# Side-chain substitutions in a minibinder for PhnB

The target was the putative glyoxalase superfamily protein PhnB from the Bacteroidota/Chlorobiota group.

Target sequence: MESLSPNFFVNNITETIEFYKLLGFNTIMTVPEEGVDYIWAMMSNGNVNLMFQTFESLGNELPEVTRTDGGSLLLYIKLKGIRDFFETIKDKVTILKGLEKTFYGATEFSIKDINGYVLTFAEDE

Starting binder: GRARYLSRRMVAFLQEAAQILLAYRRGEDPVSLGFKSEEDFRSRLREIIEFLEENLGEDLPRAIRELREILAQ

Modelled complex:
Amino acid sequence: MESLSPNFFVNNITETIEFYKLLGFNTIMTVPEEGVDYIWAMMSNGNVNLMFQTFESLGNELPEVTRTDGGSLLLYIKLKGIRDFFETIKDKVTILKGLEKTFYGATEFSIKDINGYVLTFAEDE
Amino acid sequence: GRARYLSRRMVAFLQEAAQILLAYRRGEDPVSLGFKSEEDFRSRLREIIEFLEENLGEDLPRAIRELREILAQ
């Protein structure tokens, strides 16, 4: 295995882009290029690349993919400077769990994104 | 808005195009993406661009022009 590019299904790409910009992600590419009717986007922050696609654009493909917000997954994202990052975003997002130092040597916090996906950010010490 | 279909094959080509674009904007060598040579890179990039042009029509990302500029160098 050489790479991973998760594709998250969402209702609104524009709102998702705006949310992930708060987390320091940059837009790399969208379909279409402009407007408010995006059906797909790729965003990047360092080595983390995420894709977003509308439920509508999936049509009847992969009926196993639920057409509901969130899902039963969690993204575990490692970074540097987690305390400054938390301070930057804490008043802009839904915090599920605040900063905590774990017994296994990580500082972590968890949020819910605008689509109901859970993100846990962590810094190893 | 208007329903538009985006197949898994289209997403695979879009993902690869976006990865190439990201590497180029960072000044990275195509070998960092696993290409054997510049010739292999250019051949694959042409295939990606042609597929996306044929299949996305008016929805084609403007960033594909940037990839065509890379190909033309």

All structures and binding effects described here were computed, and none was measured.

## R4→L

Binder R4, in the N-terminal loop, lay against target P32 and I39 and hydrogen-bonded to the D37 backbone. Following R4→L, the binder was predicted to bind about as strongly as before. Leucine retained only I39, suggesting that the other contacts contributed little. The starting design remained the baseline.

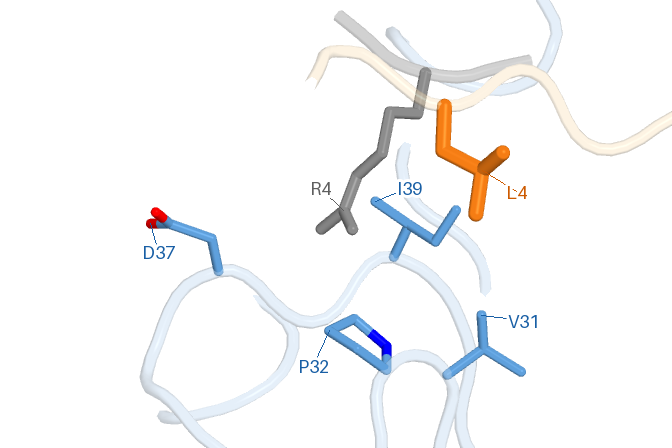
R4→L beside target V31, P32, D37 and I39, with the old side chain gray, the new one orange and target residues blue. Throughout, dashed lines are the polar contacts of just the one model drawn; some don't hold up in repeat predictions, and the text doesn't count them.

## Q15→E, F35→Y and A63→S

Binder Q15, in helix 1, hydrogen-bonded to target S5 and touched M51. F35 made no steady contact, and A63 grazed target M29 and E33. In this mutant, the modelled interaction was strengthened. Glutamate preserved the glutamine's contacts, Y35 stayed off the target, and S63 only brushed M29. Binder A17 and L56 gained packing against target M29 and V31, respectively. No single substitution could be credited, and all three entered the baseline.

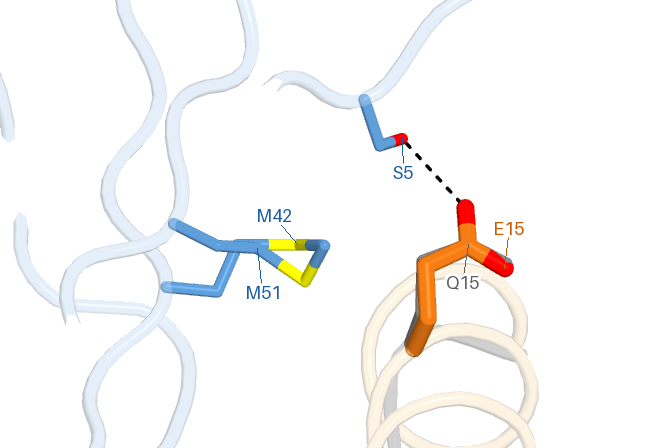
Q15→E with target S5, M42 and M51.

## A18→V, L22→T and L56→R

In helix 1, binder A18 rested on target M29 and M42, and L22 on I28 and S44. Binder L56, in helix 2, met target V31. After these substitutions, predicted affinity was about the same. Valine additionally reached I28, threonine lost most of the leucine's packing, and arginine still met V31. Gains and losses may have cancelled, and the baseline stood.

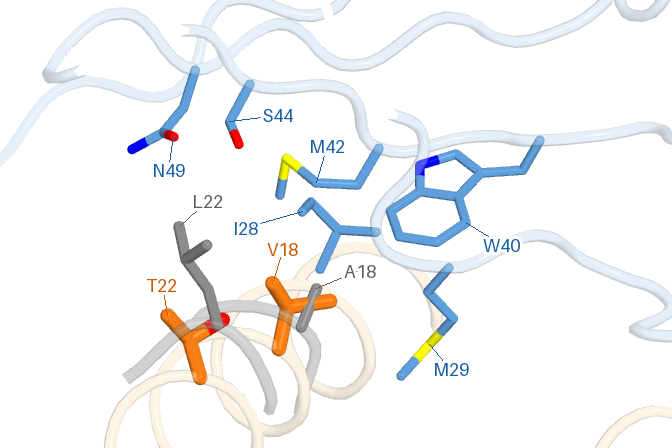
A18→V and L22→T among target I28, M29, W40, M42, S44 and N49.

## R2→Y

Binder R2, near the N-terminus, had no lasting contact with the target. With R2→Y, computed binding improved. The tyrosine made no steady contact either, but binder D59 gained packing on target V31 and a backbone hydrogen bond with E33, while binder L60 reached target M29. The benefit was presumably indirect, though the contacts did not reveal how it arose. This mutant became the baseline.

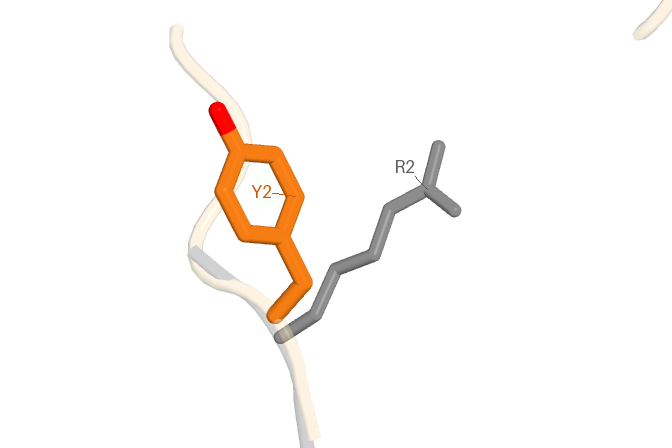
R2→Y, with no target residue near enough to be drawn.

## L14→R, L56→I and S63→Y

Binder L14, in helix 1, sat against target V31 and W40, while L56 now only skimmed V31. In this baseline, binder S63 hydrogen-bonded to target E33 through both backbone and side chain. These substitutions likely made a much looser binder and were discarded. Isoleucine packed against V31, and tyrosine reached target M29 and T30, but arginine lost V31. A charge on that nonpolar patch plausibly outweighed the added contacts.

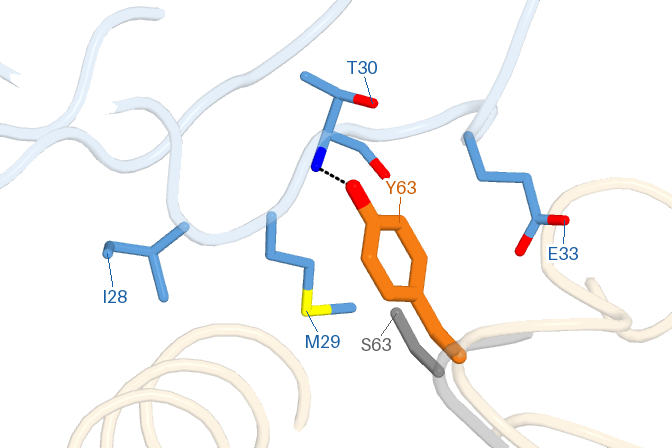
S63→Y beside target I28, M29, T30 and E33.

## R25→K

Binder R25, late in helix 1, donated a hydrogen bond to the backbone of target I28. Following R25→K, the binder was predicted to bind far more weakly, so arginine stayed. Lysine kept the charge but found no steady partner. The site probably depended on the reach and hydrogen-bonding geometry of the guanidinium group.

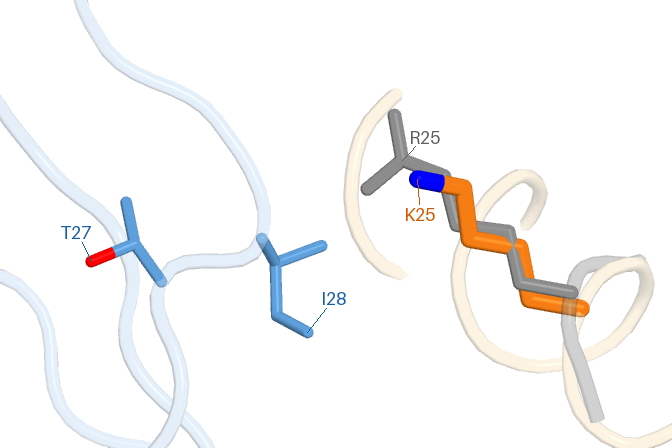
R25→K near target T27 and I28.

## L6→F, A18→K and L21→A

Binder L6 nestled against target I39, W40 and Q53, its backbone hydrogen-bonding to Q53 and S57. Binder A18 lay on target M29 and M42, and L21 grazed M29. In this mutant, the modelled interaction was greatly weakened, and the baseline was retained. The binder shifted on the target: phenylalanine added V31 but lost the S57 bond, lysine left M42 for the I28 backbone, and alanine made no steady contact. Extra bulk at 6 or 18 may have displaced it.

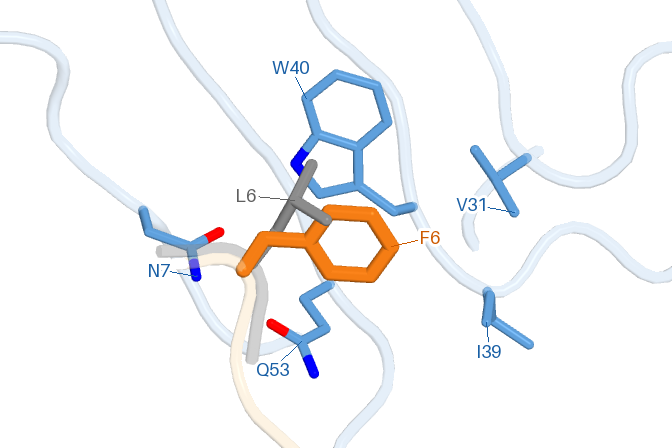
L6→F with target N7, V31, I39, W40 and Q53, the old binder superposed on the new pose.

## L14→F, A18→E and R62→T

Binder L14 and A18 covered target V31, W40, M29 and M42. At the start of helix 3, binder R62 hydrogen-bonded to target E33 and formed a salt bridge with E34. After these substitutions, predicted affinity was far lower, and the mutant was dropped. It could not be placed reliably on the target, so its contacts were unknown. Crowding, a carboxylate among methionines and the missing positive charge were all possible causes.

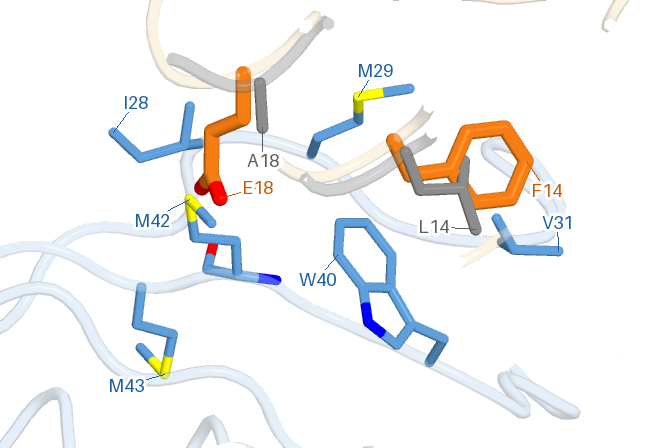
A18→E and L14→F with target I28, M29, V31, W40, M42 and M43, the mutant superposed on the earlier pose.

## V11→I, A17→P and Q19→N

Along helix 1, binder V11 touched target M51, A17 touched M29, and Q19 brushed S5, M42 and N49. Computed binding suffered badly with these substitutions, and none was kept. The new residues met the same partners, so local contacts offered little explanation. Proline, which lacks the amide hydrogen a helix needs, may have distorted helix 1.

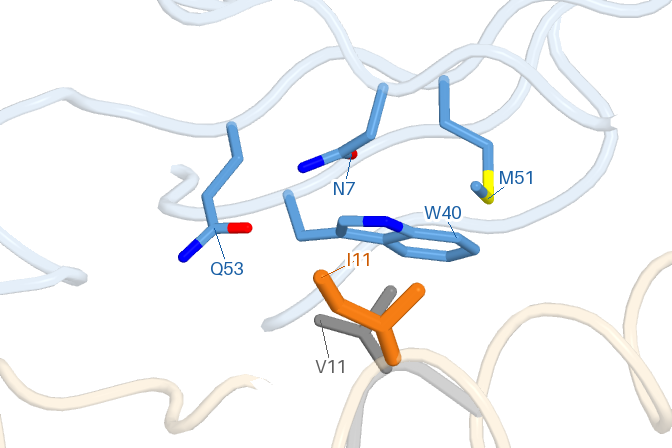
V11→I among target N7, W40, M51 and Q53.

## L14→M, R25→A and L60→V

Binder L14 contacted target V31 and W40, R25 bonded to the I28 backbone, and L60, in the loop before helix 3, leaned on target M29 and E33. The three substitutions likely made a far looser binder than the baseline, which stood. Methionine kept the leucine's partners and added M29, but alanine and valine both lost hold of the target. Given the R25→K result, removing that arginine could have been enough.

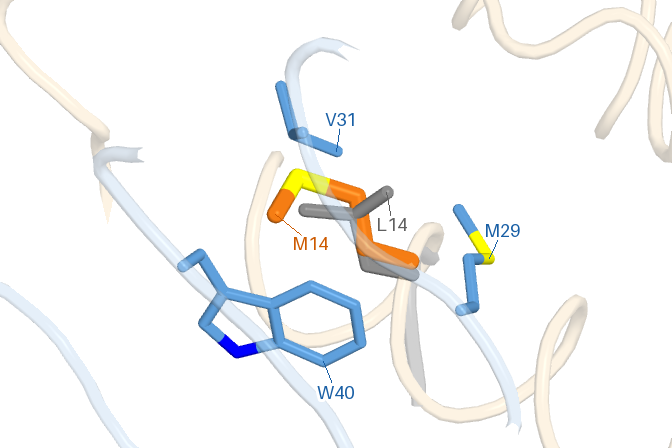
L14→M against target M29, V31 and W40.

## L14→R

Here binder L14, the partner of target V31 and W40, was replaced alone. Following L14→R, the binder was predicted to bind much more weakly, and leucine was retained. Arginine touched target M29 and W40 and hydrogen-bonded to Q53, but left V31. Binder Y5 and L6 also lost contacts. The new hydrogen bond apparently did not repay the cost of bringing a charge into a hydrophobic site.

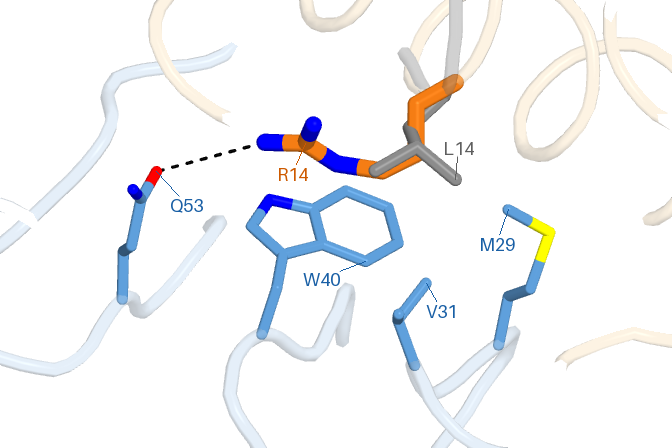
L14→R with target M29, V31, W40 and Q53.

## R62→K

Binder R62 engaged target E33 through packing and hydrogen bonds, and paired with E34. In the R62→K mutant, the modelled interaction was sharply weakened, leaving the baseline in place. Lysine stayed against E33 but lost the E34 salt bridge and the bond to the E33 backbone. Arginine's several donor groups seemed to serve this acidic loop in a way that charge alone could not.

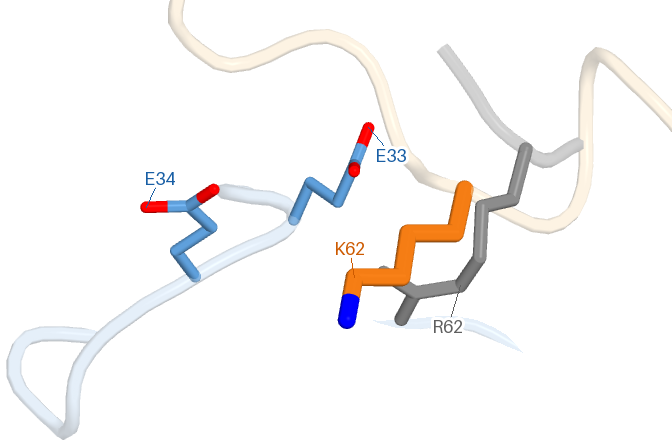
R62→K beside target E33 and E34.

## Y5→I, R8→W and R62→Y

Binder Y5 lay against target L58 and hydrogen-bonded to E61. Binder R8 formed a salt bridge with that glutamate and touched target L62, while binder R62 held target E33 and E34. After these substitutions, predicted affinity was much lower, and they were rejected. Isoleucine and tryptophan only skimmed the surface, and tyrosine merely rested on E33. Losing polar partners at both acidic sites was the probable cause.

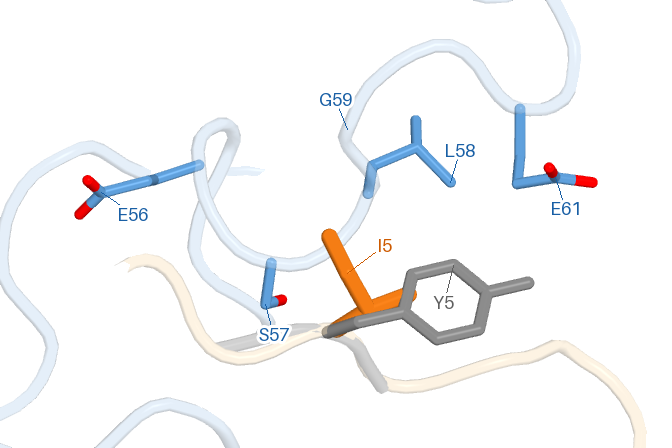
Y5→I near target E56, S57, L58, G59 and E61.

## S63→R

Binder S63, in helix 3, hydrogen-bonded to target E33 through its hydroxyl and backbone. With S63→R, computed binding suffered, and serine stayed. Arginine replaced those bonds with a salt bridge to E33, while neighbouring binder R62 lost its bond to the E33 backbone. A small side chain perhaps let this loop sit more snugly, consistent with the earlier mutant containing S63→Y.

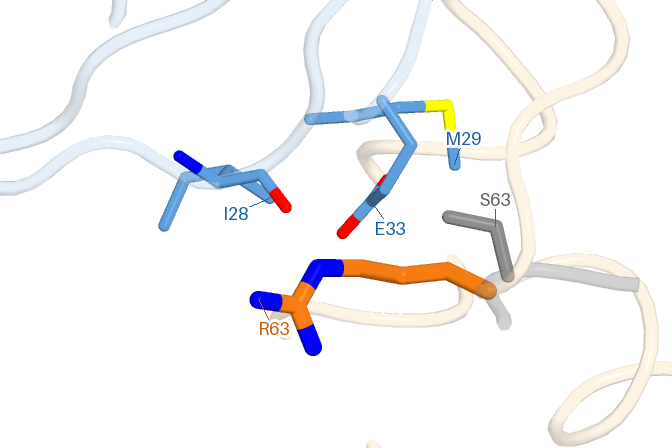
S63→R with target I28, M29 and E33.

## Y5→V, L6→M and V11→T

Binder Y5 engaged target L58 and E61, L6 lay on I39, W40 and Q53, and V11 met M51. Together, the substitutions likely made a much looser binder and were set aside. Valine lost the E61 bond and scarcely reached L58, methionine kept its packing but lost the backbone bond to Q53, and threonine still met M51. The N-terminal loop probably gripped less well, though no substitution was isolated.

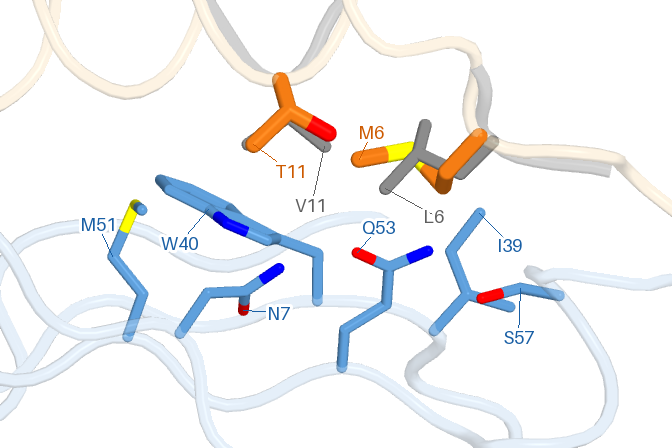
L6→M and V11→T among target N7, I39, W40, M51, Q53 and S57.

## Y5→L, E15→G and R62→S

Binder Y5 and R62 supplied polar contacts to target E61, E33 and E34. Binder E15 hydrogen-bonded to target S5 and touched M42 and M51. Following these substitutions, the binder was predicted to bind far more weakly, and the baseline was unchanged. Leucine packed only on target S57, glycine lost the S5 bond, and serine bonded to E33 but not E34. Each loss could have contributed, as could glycine's tendency to destabilize helices.

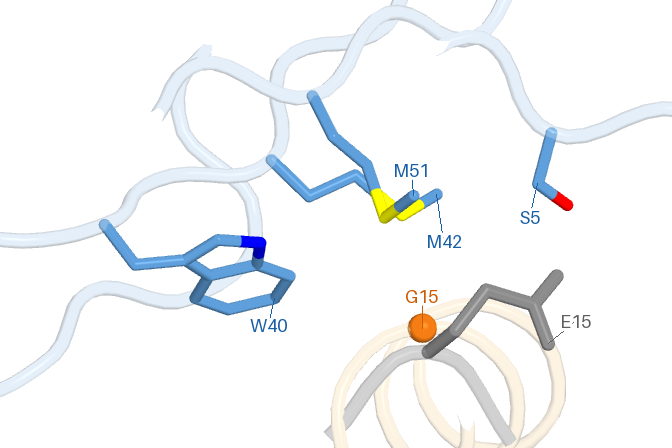
E15→G with target S5, W40, M42 and M51.

## R4→Q, L6→M and A17→T

Binder R4 touched target I39, L6 lay against I39, W40 and Q53, and A17 met M29. In this mutant, the modelled interaction was greatly weakened, and it was not adopted. Glutamine and threonine made only glancing contacts, and methionine exchanged W40 for V31. Since position 4 had tolerated leucine, poorer packing at 6 or 17 seemed the likelier cause.

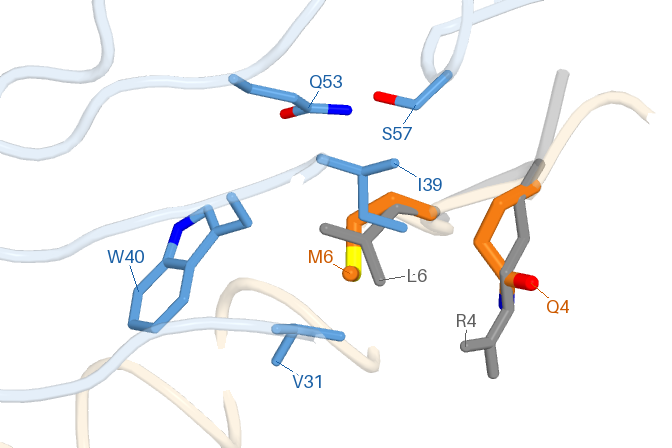
L6→M and R4→Q near target V31, I39, W40, Q53 and S57.

## What the predictions favored

The best design carried R2→Y, Q15→E, F35→Y and A63→S. It had a confidently modelled interface and was predicted to bind far better than the starting binder.

Final binder: GYARYLSRRMVAFLEEAAQILLAYRRGEDPVSLGYKSEEDFRSRLREIIEFLEENLGEDLPRSIRELREILAQ

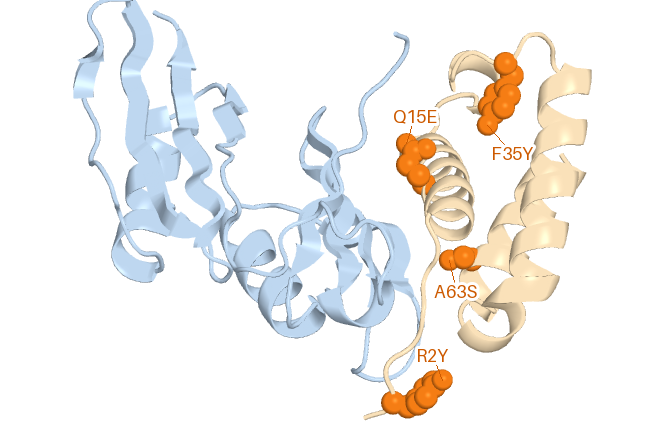
The final complex, with the target pale blue, the binder pale orange and side chains that differ from the start as orange spheres.

The predictions favored nonpolar side chains over the target's M29, V31, I39, W40, M42 and M51. The binder supplied L6, V11, L14 and L60, with small residues at 17 and 18. The evidence was clearest at 14, where arginine alone was very costly.

Around this patch, they favored specific polar partners: binder R25 for the target's I28 backbone, R62 and a small S63 for its E33–E34 loop, Y5 and R8 for its E61, and E15 for its S5. Support for Y5, R8 and E15 came only from combined mutants. Binder Y2 helped without steady contact, and position 4 accepted leucine.

The changes to avoid were a charge at 14, lysine in place of arginine at 25 or 62, and a long side chain at 63. Less certainly, the predictions also disfavored charges at 18, proline or glycine within helix 1, and aliphatic replacements for Y5.